The target was an endonuclease domain-containing protein from Phascolarctobacterium.

Target sequence: MSTKILYNGQNKENARYLRKNMTRQERKIWYDFLRNHKYKWYRQRRIGNYIVDFYCDKLHLVIEIDGGQHYEERQKAYDEERTKMLNNNGIEVIRIANNEVDRNLLGVCQYLELRIENMQ

Starting nanobody (VHH) sequence: EVQLVESGGGLVQPGGSLTLSCAASGFTSGINAWAWYRQAPGKKRELVAGVFRSGKKEYMDSVKGRFTISRDNAKNSVYLQMNSLRAEDTAVYYCAAVSSSRTSSGYWGQGTLVTVSS

Backbone model:
Amino acid sequence: MSTKILYNGQNKENARYLRKNMTRQERKIWYDFLRNHKYKWYRQRRIGNYIVDFYCDKLHLVIEIDGGQHYEERQKAYDEERTKMLNNNGIEVIRIANNEVDRNLLGVCQYLELRIENMQ
Amino acid sequence: EVQLVESGGGLVQPGGSLTLSCAASGFTSGINAWAWYRQAPGKKRELVAGVFRSGKKEYMDSVKGRFTISRDNAKNSVYLQMNSLRAEDTAVYYCAAVSSSRTSSGYWGQGTLVTVSS
């Protein structure tokens, strides 16, 4: 089957597991920016057969923190299919590199705010 | 008052190149990130490229390998080198900036028109 519906991939997308095991960078973005943002954000939200790092329903926006614990070459193909599914459902994806979060959290949060304000 | 002023737009043939510039004035703190956006007639404004203070760069897929964003912190300026231009790159290009100040939202220029046409 060419659709890459992964039997074991669904287990890796378990929302409960991912919420308990957020990366350091994901925790920084959540606690310093998204948790208290004026829009409601969900962590490790299931959308279809995929779990995304952060989702805002009002904005139809996903934020992904790339280079986390699961980023590998086979994960790249999976991420491309996930992004395609999200875009087909009218959901925009912003991807932020892990090391930019580590390097300048304030700058990342301000950049995200700029991107969000442009969507309104 | 903070101002962003774009320059470098114009008419260019397919396959050609242009360099867009944007200079900021009136900022009392540094700029954490710059972005270039574009808007073609009848389309929504879309991100083209972004660059963080670190120099880390982001690009939309359709411009990767053809466009290069860069920043000059000493001059409070951002640039967009556009190579291998195509008709679909025709748009008004806007620069945007986010300062280090926690009290400011992003700032926008008035835009500069890029037309790619034979």
């Amino acid at each position: 089957m060419s659709t890459k519906i992964l039997y074991n991939g669904q287990n890796k997308e378990n929302a409960r597991y991912l919420r308990k095991n957020m990366t350091r960078q994901e925790r920084k973005i959540w606690y310093d920016f998204l948790r208290n943002h004026k829009y409601k954000w969900y962590r490790q939200r299931r959308i279809g057969n995929y779990i995304v790092d952060f989702y805002c329903d009002k904005l139809h926006l996903v934020i992904e923190i790339d280079g986390g614990q699961h980023y590998e070459e086979r994960q790249k193909a999976y991420d491309e299919e996930r992004t395609k599914m999200l875009n087909n459902n009218g959901i925009e994806v912003i991807r932020i590199a892990n090391n930019e979060v580590d390097r300048n959290l304030l700058g990342v949060c301000q950049y995200l705010e700029l991107r969000i304000e442009n969507m309104q | 008052e903070v101002q962003l002023v774009e320059s470098g737009g114009g008419l260019v043939q397919p396959g050609g190149s242009l360099t867009l510039s944007c200079a900021a004035s009136g900022f009392t703190s540094g700029i954490n990130a710059w972005a270039w956006y574009r808007q073609a007639p009848g389309k929504k404004r879309e991100l083209v490229a972004g660059v963080f203070r670190s120099g880390k760069k982001e690009y939309m897929d359709s411009v990767k390998g053809r466009f290069t964003i860069s920043r000059d912190n000493a001059k409070n300026s951002v640039y967009l080198q556009m190579n291998s231009l195509r008709a679909e790159d025709t748009a008004v290009y806007y620069c945007a900036a986010v300062s280090s100040s926690r009290t400011s939202s992003g700032y926008w220029g008035q835009g500069t028109l890029v037309t790619v046409s034979s």

All structures and binding outcomes described here were computed by a structure prediction model, not measured.

The first candidate carried S99R in the binder's CDR3, and predicted binding was far weaker than for the starting design. Ser99 had made a backbone hydrogen bond to target Gln110, whereas the arginine variant could not be placed reliably on the target. A backbone bond need not depend on the side chain, so that contact alone did not explain the loss. The starting design remained the current lead.

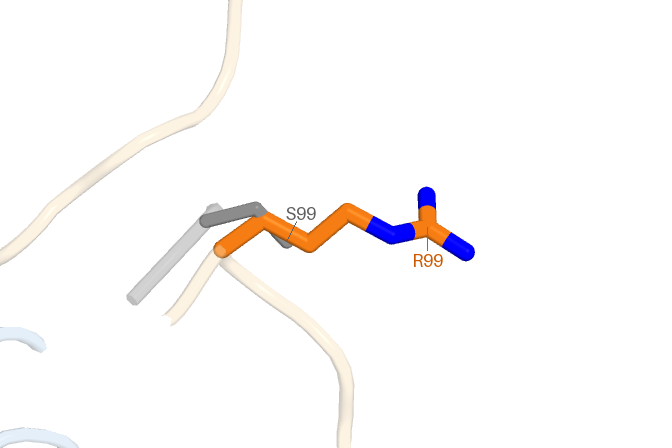
S99R, with no target residue near enough to draw; close-ups show the old side chain in gray, the new one in orange and target residues in blue. Each close-up shows one of several predicted models, with close polar atoms joined by dashes; the discussion ignores those that don't recur across predictions.

With A35N+G50I, in CDR1 and CDR2, computed binding went down sharply. Both small binder residues had grazed target Tyr111, and Ala35 also lay near target Leu114. No dependable complex emerged for the variant. Larger side chains may have left too little room for this target helix, though neither swap was tested alone.

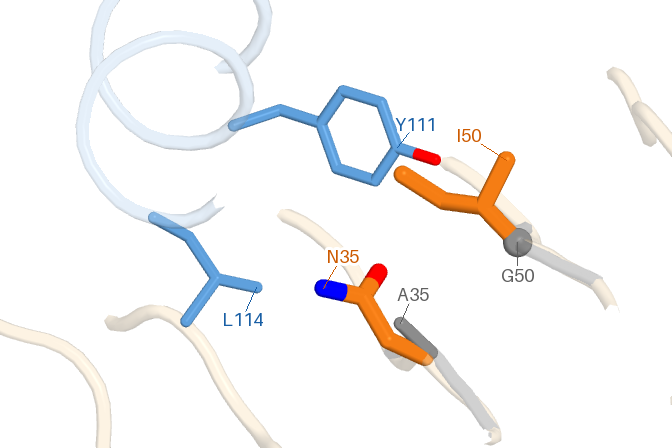
A35N+G50I overlaid on the current lead's pose, beside target Tyr111 and Leu114.

N32S+F52T was predicted to be strongly deleterious. In CDR1, Asn32 had rested against target Gly107 and hydrogen-bonded to Gln110, while Phe52 in CDR2 had covered target Glu100, Val108 and Tyr111. The variant's binding mode was uncertain. A short, polar threonine would plausibly cover that largely nonpolar patch poorly, but its effect could not be separated from that of N32S.

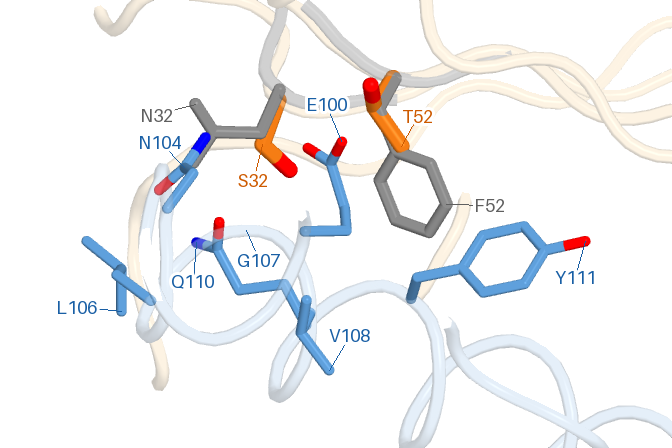
N32S+F52T on the current lead's pose, with target residues including Glu100, Gly107, Val108, Gln110 and Tyr111.

The CDR3 pair S99F+S101T made predicted binding much weaker. Each serine had formed a backbone hydrogen bond to target Gln110, and the variant found no convincing position on the target. A bulky ring or a branched threonine might have disturbed the loop shape that presented those bonds.

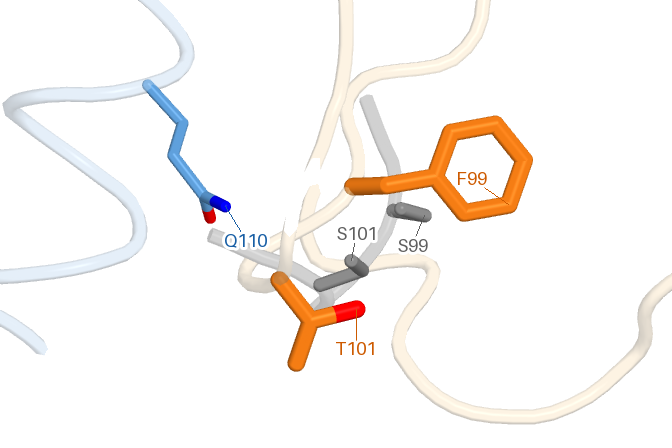
S99F+S101T superimposed on the current lead's pose, near target Gln110.

For A33I+V98A, computed binding went down steeply. Ala33 in CDR1 had sat against target Tyr111, and Val98 in CDR3 against target Gln110 and Leu114. With no trustworthy structure of the variant, crowding by the isoleucine and lost nonpolar packing at the alanine were both possible explanations.

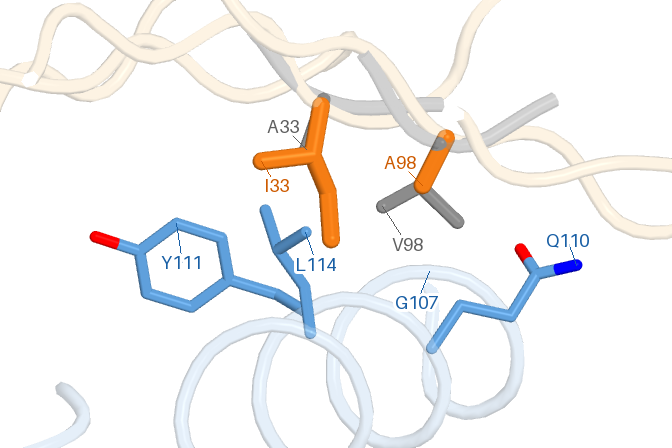
A33I+V98A on the current lead's pose, facing target Gly107, Gln110, Tyr111 and Leu114.

The CDR2 swap S54A was predicted to be beneficial. Ser54 had hydrogen-bonded to target Glu100 and Arg103. Alanine gave up those side-chain bonds but lay against Glu100 and bonded to it through the backbone, and binder Gly55 and Lys56 gained backbone bonds to the same glutamate. Removing the hydroxyl may have let the loop settle around Glu100, since a run of backbone amides is a good partner for a carboxylate. This candidate became the current lead.

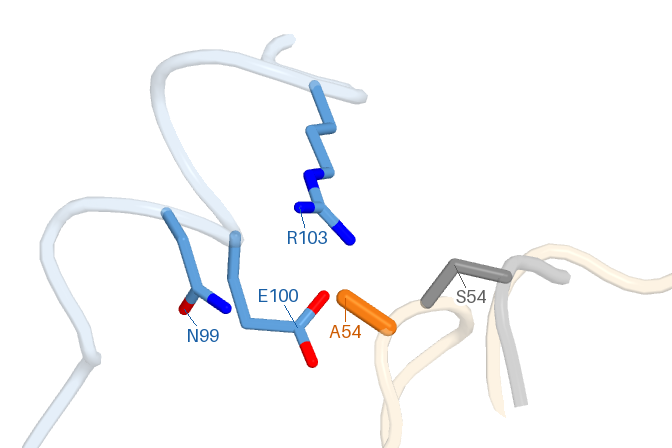
S54A beside target Asn99, Glu100 and Arg103.

A54N+V98E gave far weaker predicted binding and was not kept. It replaced both the CDR2 alanine next to target Glu100 and the CDR3 valine facing target Gln110 and Leu114, and the modelled complex was unreliable. Burying a charged glutamate beside a leucine is generally costly, and asparagine may have fitted poorly in the CDR2 turn. Either swap could have been responsible.

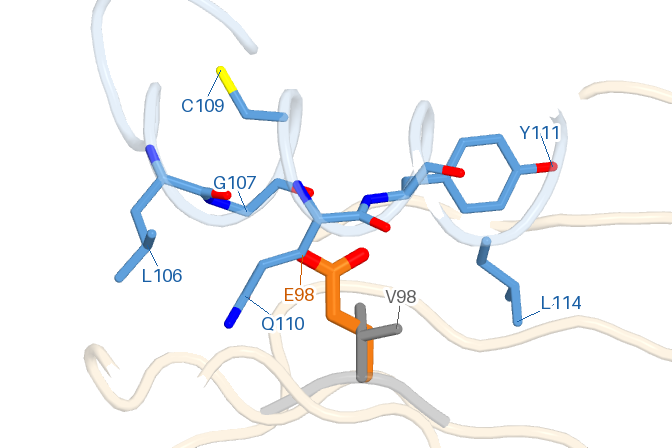
V98E on the current lead's pose, with target residues including Gln110, Tyr111 and Leu114.

Computed binding also went far down with N32Q+S100Q. In the current lead, binder Asn32 had hydrogen-bonded to target Asn104 and Gln110 and lain against Gly107, while Ser100 in CDR3 had only brushed target Leu106 and Gln110. The variant could not be positioned with confidence. A helix glycine allows a close approach, so the longer glutamine at binder position 32 may have lacked room, although the pair left this unresolved.

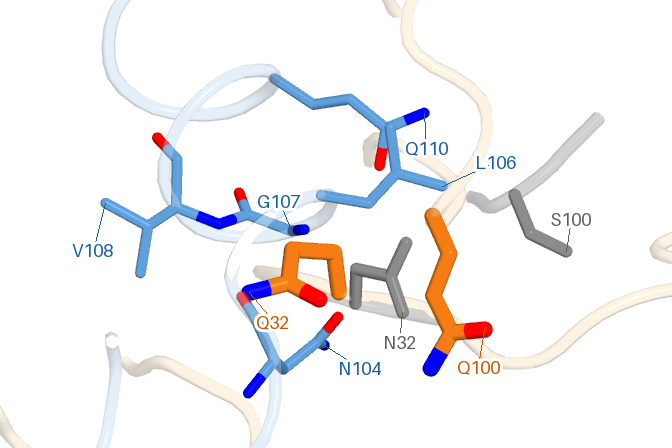
N32Q+S100Q overlaid on the current lead's pose, near target Asn104, Leu106, Gly107, Val108 and Gln110.

With F52L in CDR2, predicted binding was stronger. Phe52 had contacted target Ile96, Glu100, Val108 and Tyr111, and leucine kept all of these except Ile96. The gain therefore seemed to come from fit: a smaller, more flexible hydrophobic side chain may have sat more comfortably in this patch than a rigid ring. F52L joined S54A in the current lead.

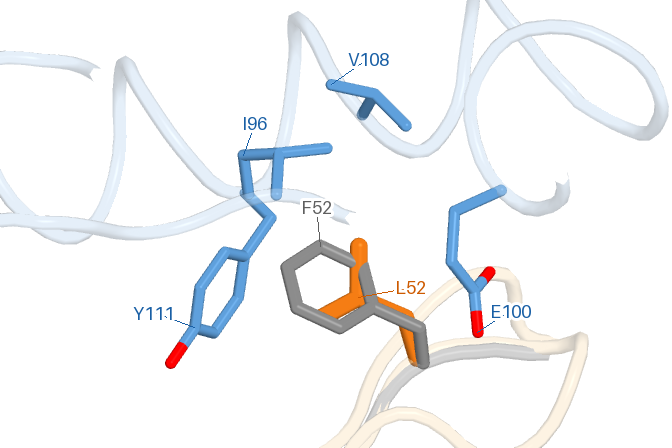
F52L among target Ile96, Glu100, Val108 and Tyr111.

R53S+R102K made computed binding go up. In CDR2, Ser53 retained the arginine's backbone bond to target Glu100 and added a hydrogen bond and packing with target Asn104. In CDR3, Arg102 had leaned on target Leu106, whereas lysine made no lasting contact. A short hydroxyl side chain pairing with the asparagine's amide was a plausible benefit, but the swaps were not separated. Both were carried forward.

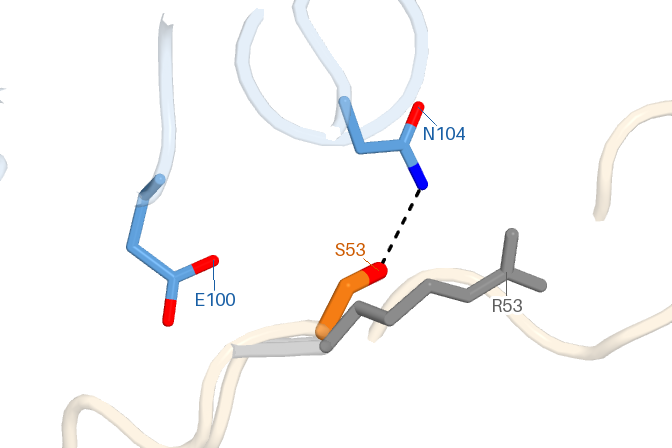
R53S with target Glu100 and Asn104.

The next candidate, L52F, restored the ring in CDR2 and was predicted to be strongly deleterious. Leu52 had nestled against target Glu100, Val108 and Tyr111, and with phenylalanine there was no longer a credible complex. Earlier designs had accommodated Phe52, so its cost evidently depended on the rest of the binder, perhaps because the neighbouring Ser53 now held the loop closer to the target. Leucine stayed.

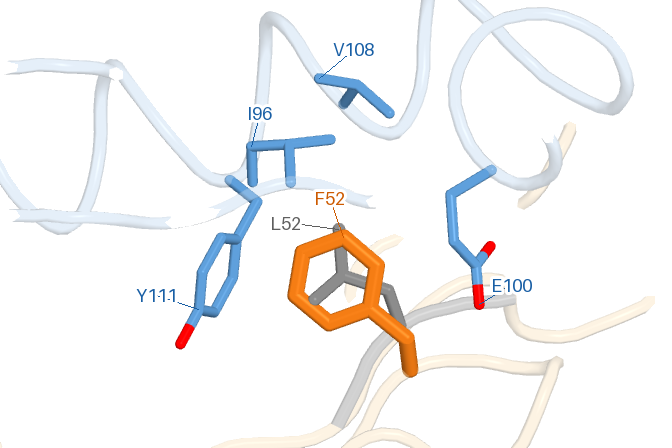
L52F with target Ile96, Glu100, Val108 and Tyr111.

Predicted binding was stronger with N32S+K56S. In CDR1, Ser32 kept the bond to target Asn104 and the contact with Gly107 but lost the bond to Gln110. In CDR2, Ser56 preserved the lysine's packing and backbone bond with target Glu100 and added a side-chain hydrogen bond, which may have completed the loop's hold on that carboxylate.

Elsewhere, binder Ala54 gained contact with target Asn99, binder Val98 reached target Tyr111, and binder Ser100 bonded to target Asn104. Binder Leu52 lost its contact with target Val108, and binder Ser99 its backbone bond to target Gln110. Neither swap could be credited alone, but serine at position 32 was clearly tolerable here, which cast suspicion on threonine in N32S+F52T. Both swaps entered the current lead.

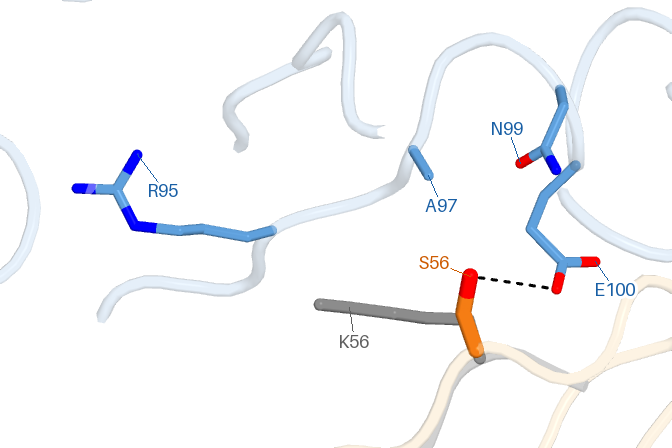
K56S near target Arg95, Ala97, Asn99 and Glu100.

K102N in CDR3 was predicted to be neutral and was not adopted. Lysine and asparagine each made only glancing contact with target Gln110. Other contacts shifted, with the backbone bond to Gln110 passing from binder Ser101 to Ser99, for example. This side chain appeared to be peripheral to the interface.

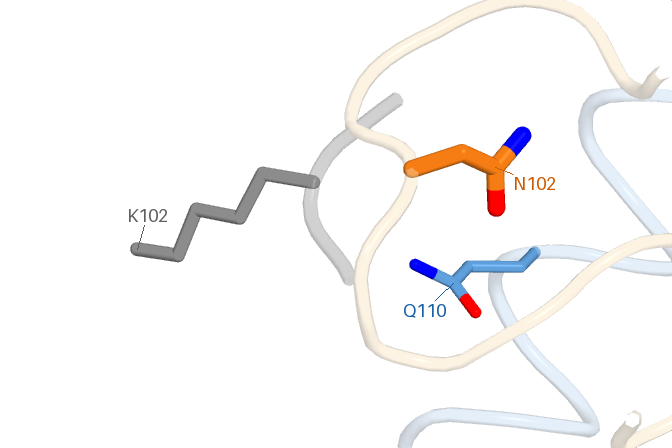
K102N near target Gln110, with the earlier binder laid onto the variant's pose.

S53T+V98I left computed binding about level. In CDR2, Thr53 kept the serine's bonds to target Glu100 and Asn104 and added packing against Arg103 and Asn104. In CDR3, Ile98 met target Gln110, Tyr111 and Leu114, as valine had. Binder Ser32 and Ser100 each lost a contact, while Leu52 regained one. Preserving the hydroxyl and the branched hydrophobic side chain probably explained the tolerance. The current lead was unchanged.

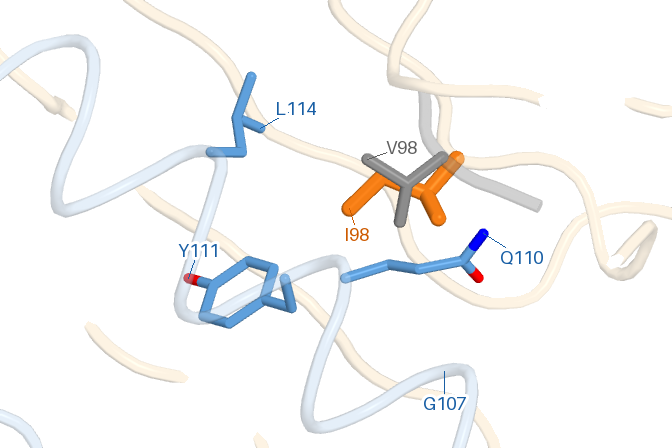
V98I against target Gly107, Gln110, Tyr111 and Leu114.

With G55P+S104R, predicted binding was about the same, and neither swap was kept. Proline, which has no backbone amide hydrogen, lost the bond that Gly55 in CDR2 had made to target Glu100, and binder Ala54 lost its packing with target Asn99 and Arg103. In CDR3, Ser104 had skimmed target Gln110 and Glu113, and arginine skimmed only Gln110. The lost contacts seemed dispensable, unless the swaps offset them in a way the contacts did not show.

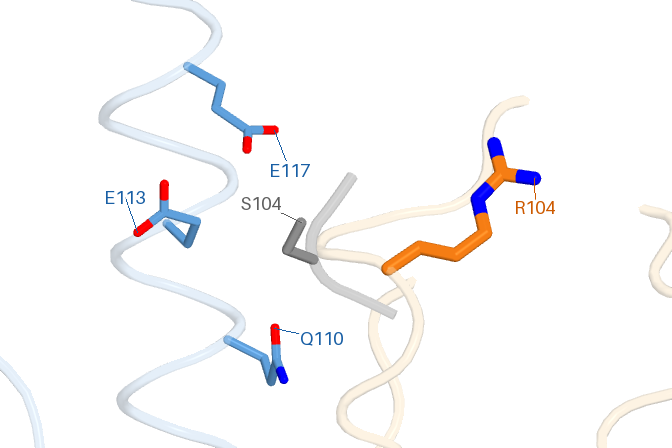
S104R near target Gln110, Glu113 and Glu117.

The single swap E58M in CDR2 sent computed binding far down. Glu58 had formed a salt bridge with target Arg115, and had both hydrogen-bonded to and lain against target Tyr111. The methionine variant gave no well-defined complex. Methionine is similar in length but uncharged and poor at hydrogen bonding, which suggested that the carboxylate was an important anchor. Glu58 was retained.

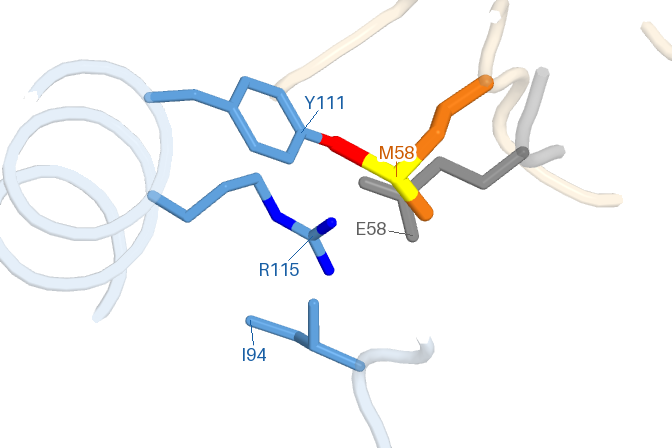
E58M with target Ile94, Tyr111 and Arg115.

S32G in CDR1 was predicted to be neutral. Ser32 had bonded to target Asn104 and rested on Gly107, whereas glycine hardly reached either. Nearby hydrogen bonds rearranged: binder Ser53 lost its bond to target Asn104, binder Ser100 switched to a backbone bond with it, and binder Ser104 replaced Ser101 at target Gln110. The hydroxyl at position 32 thus appeared optional, and the current lead stood.

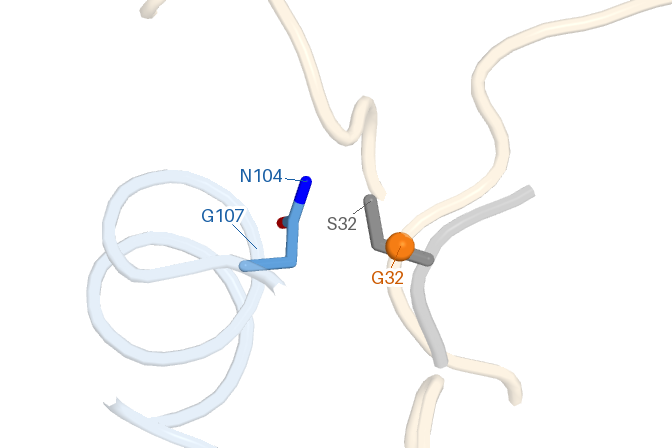
S32G beside target Asn104 and Gly107.

With A54K in CDR2, predicted binding was far weaker. Like alanine, lysine contacted target Asn99, Glu100 and Arg103 and made the backbone bond to Glu100. Binder Ser53 gained a bond to that glutamate, while binder Val98 lost contact with target Tyr111 and binder Ser100 lost its bond to target Asn104. These modest changes did not explain so large a drop. Confining a long, positive side chain beside target Arg103 may have been unfavourable.

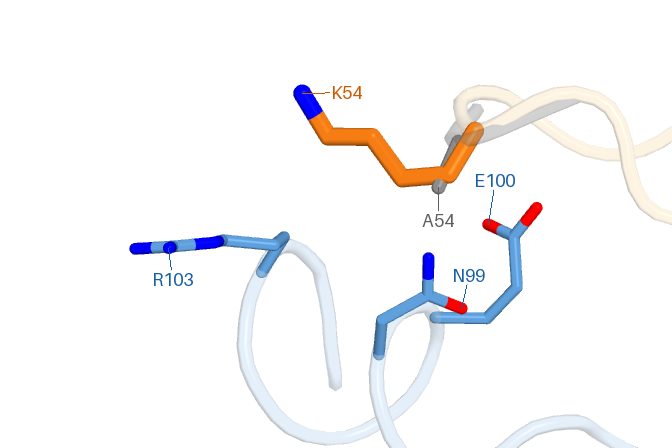
A54K with target Asn99, Glu100 and Arg103.

The best design overall carried N32S+F52L+R53S+S54A+K56S+R102K. Its predicted binding was far stronger than that of the starting design, and its interface was modelled with confidence.

Final sequence: EVQLVESGGGLVQPGGSLTLSCAASGFTSGISAWAWYRQAPGKKRELVAGVLSAGSKEYMDSVKGRFTISRDNAKNSVYLQMNSLRAEDTAVYYCAAVSSSKTSSGYWGQGTLVTVSS

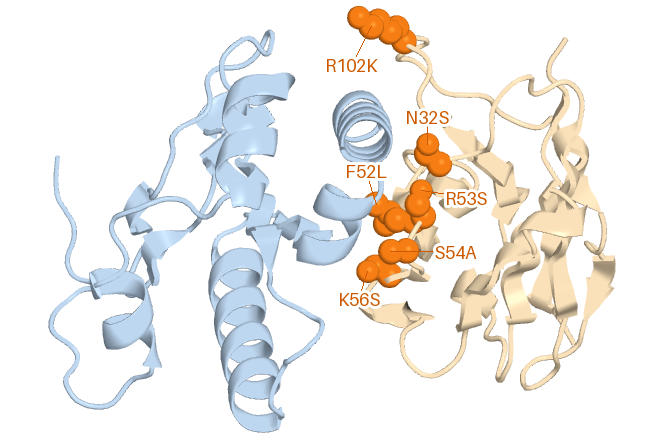
The whole final complex, with the target in pale blue, the binder in pale orange and side chains that differ from the start as orange spheres.

Taken together, the predictions favoured a CDR2 of compact side chains wrapped around target Glu100, with backbone bonds from binder positions 53 to 56. The preferred loop had leucine at 52 against target Tyr111, serine or threonine at 53 to reach target Asn104, alanine at 54 and serine at 56. Binder position 58 called for glutamate to pair with target Tyr111 and Arg115. Along the same target helix, the predictions favoured a small residue at binder position 32, opposite target Gly107, and valine or isoleucine at 98, against target Gln110, Tyr111 and Leu114. Binder Ala33, Ala96 and the CDR3 serines added further contacts, as did framework Tyr37, Leu47 and Trp108, though Ala96 and the framework were never varied.

The clearest things to avoid, each predicted from a single swap, were lysine at binder position 54, methionine at 58, arginine at 99 and a return to phenylalanine at 52. Paired swaps gave less certain warnings against added bulk at 32, 33, 35, 50 and 99 to 101, threonine at 52, asparagine at 54, and alanine or glutamate at 98.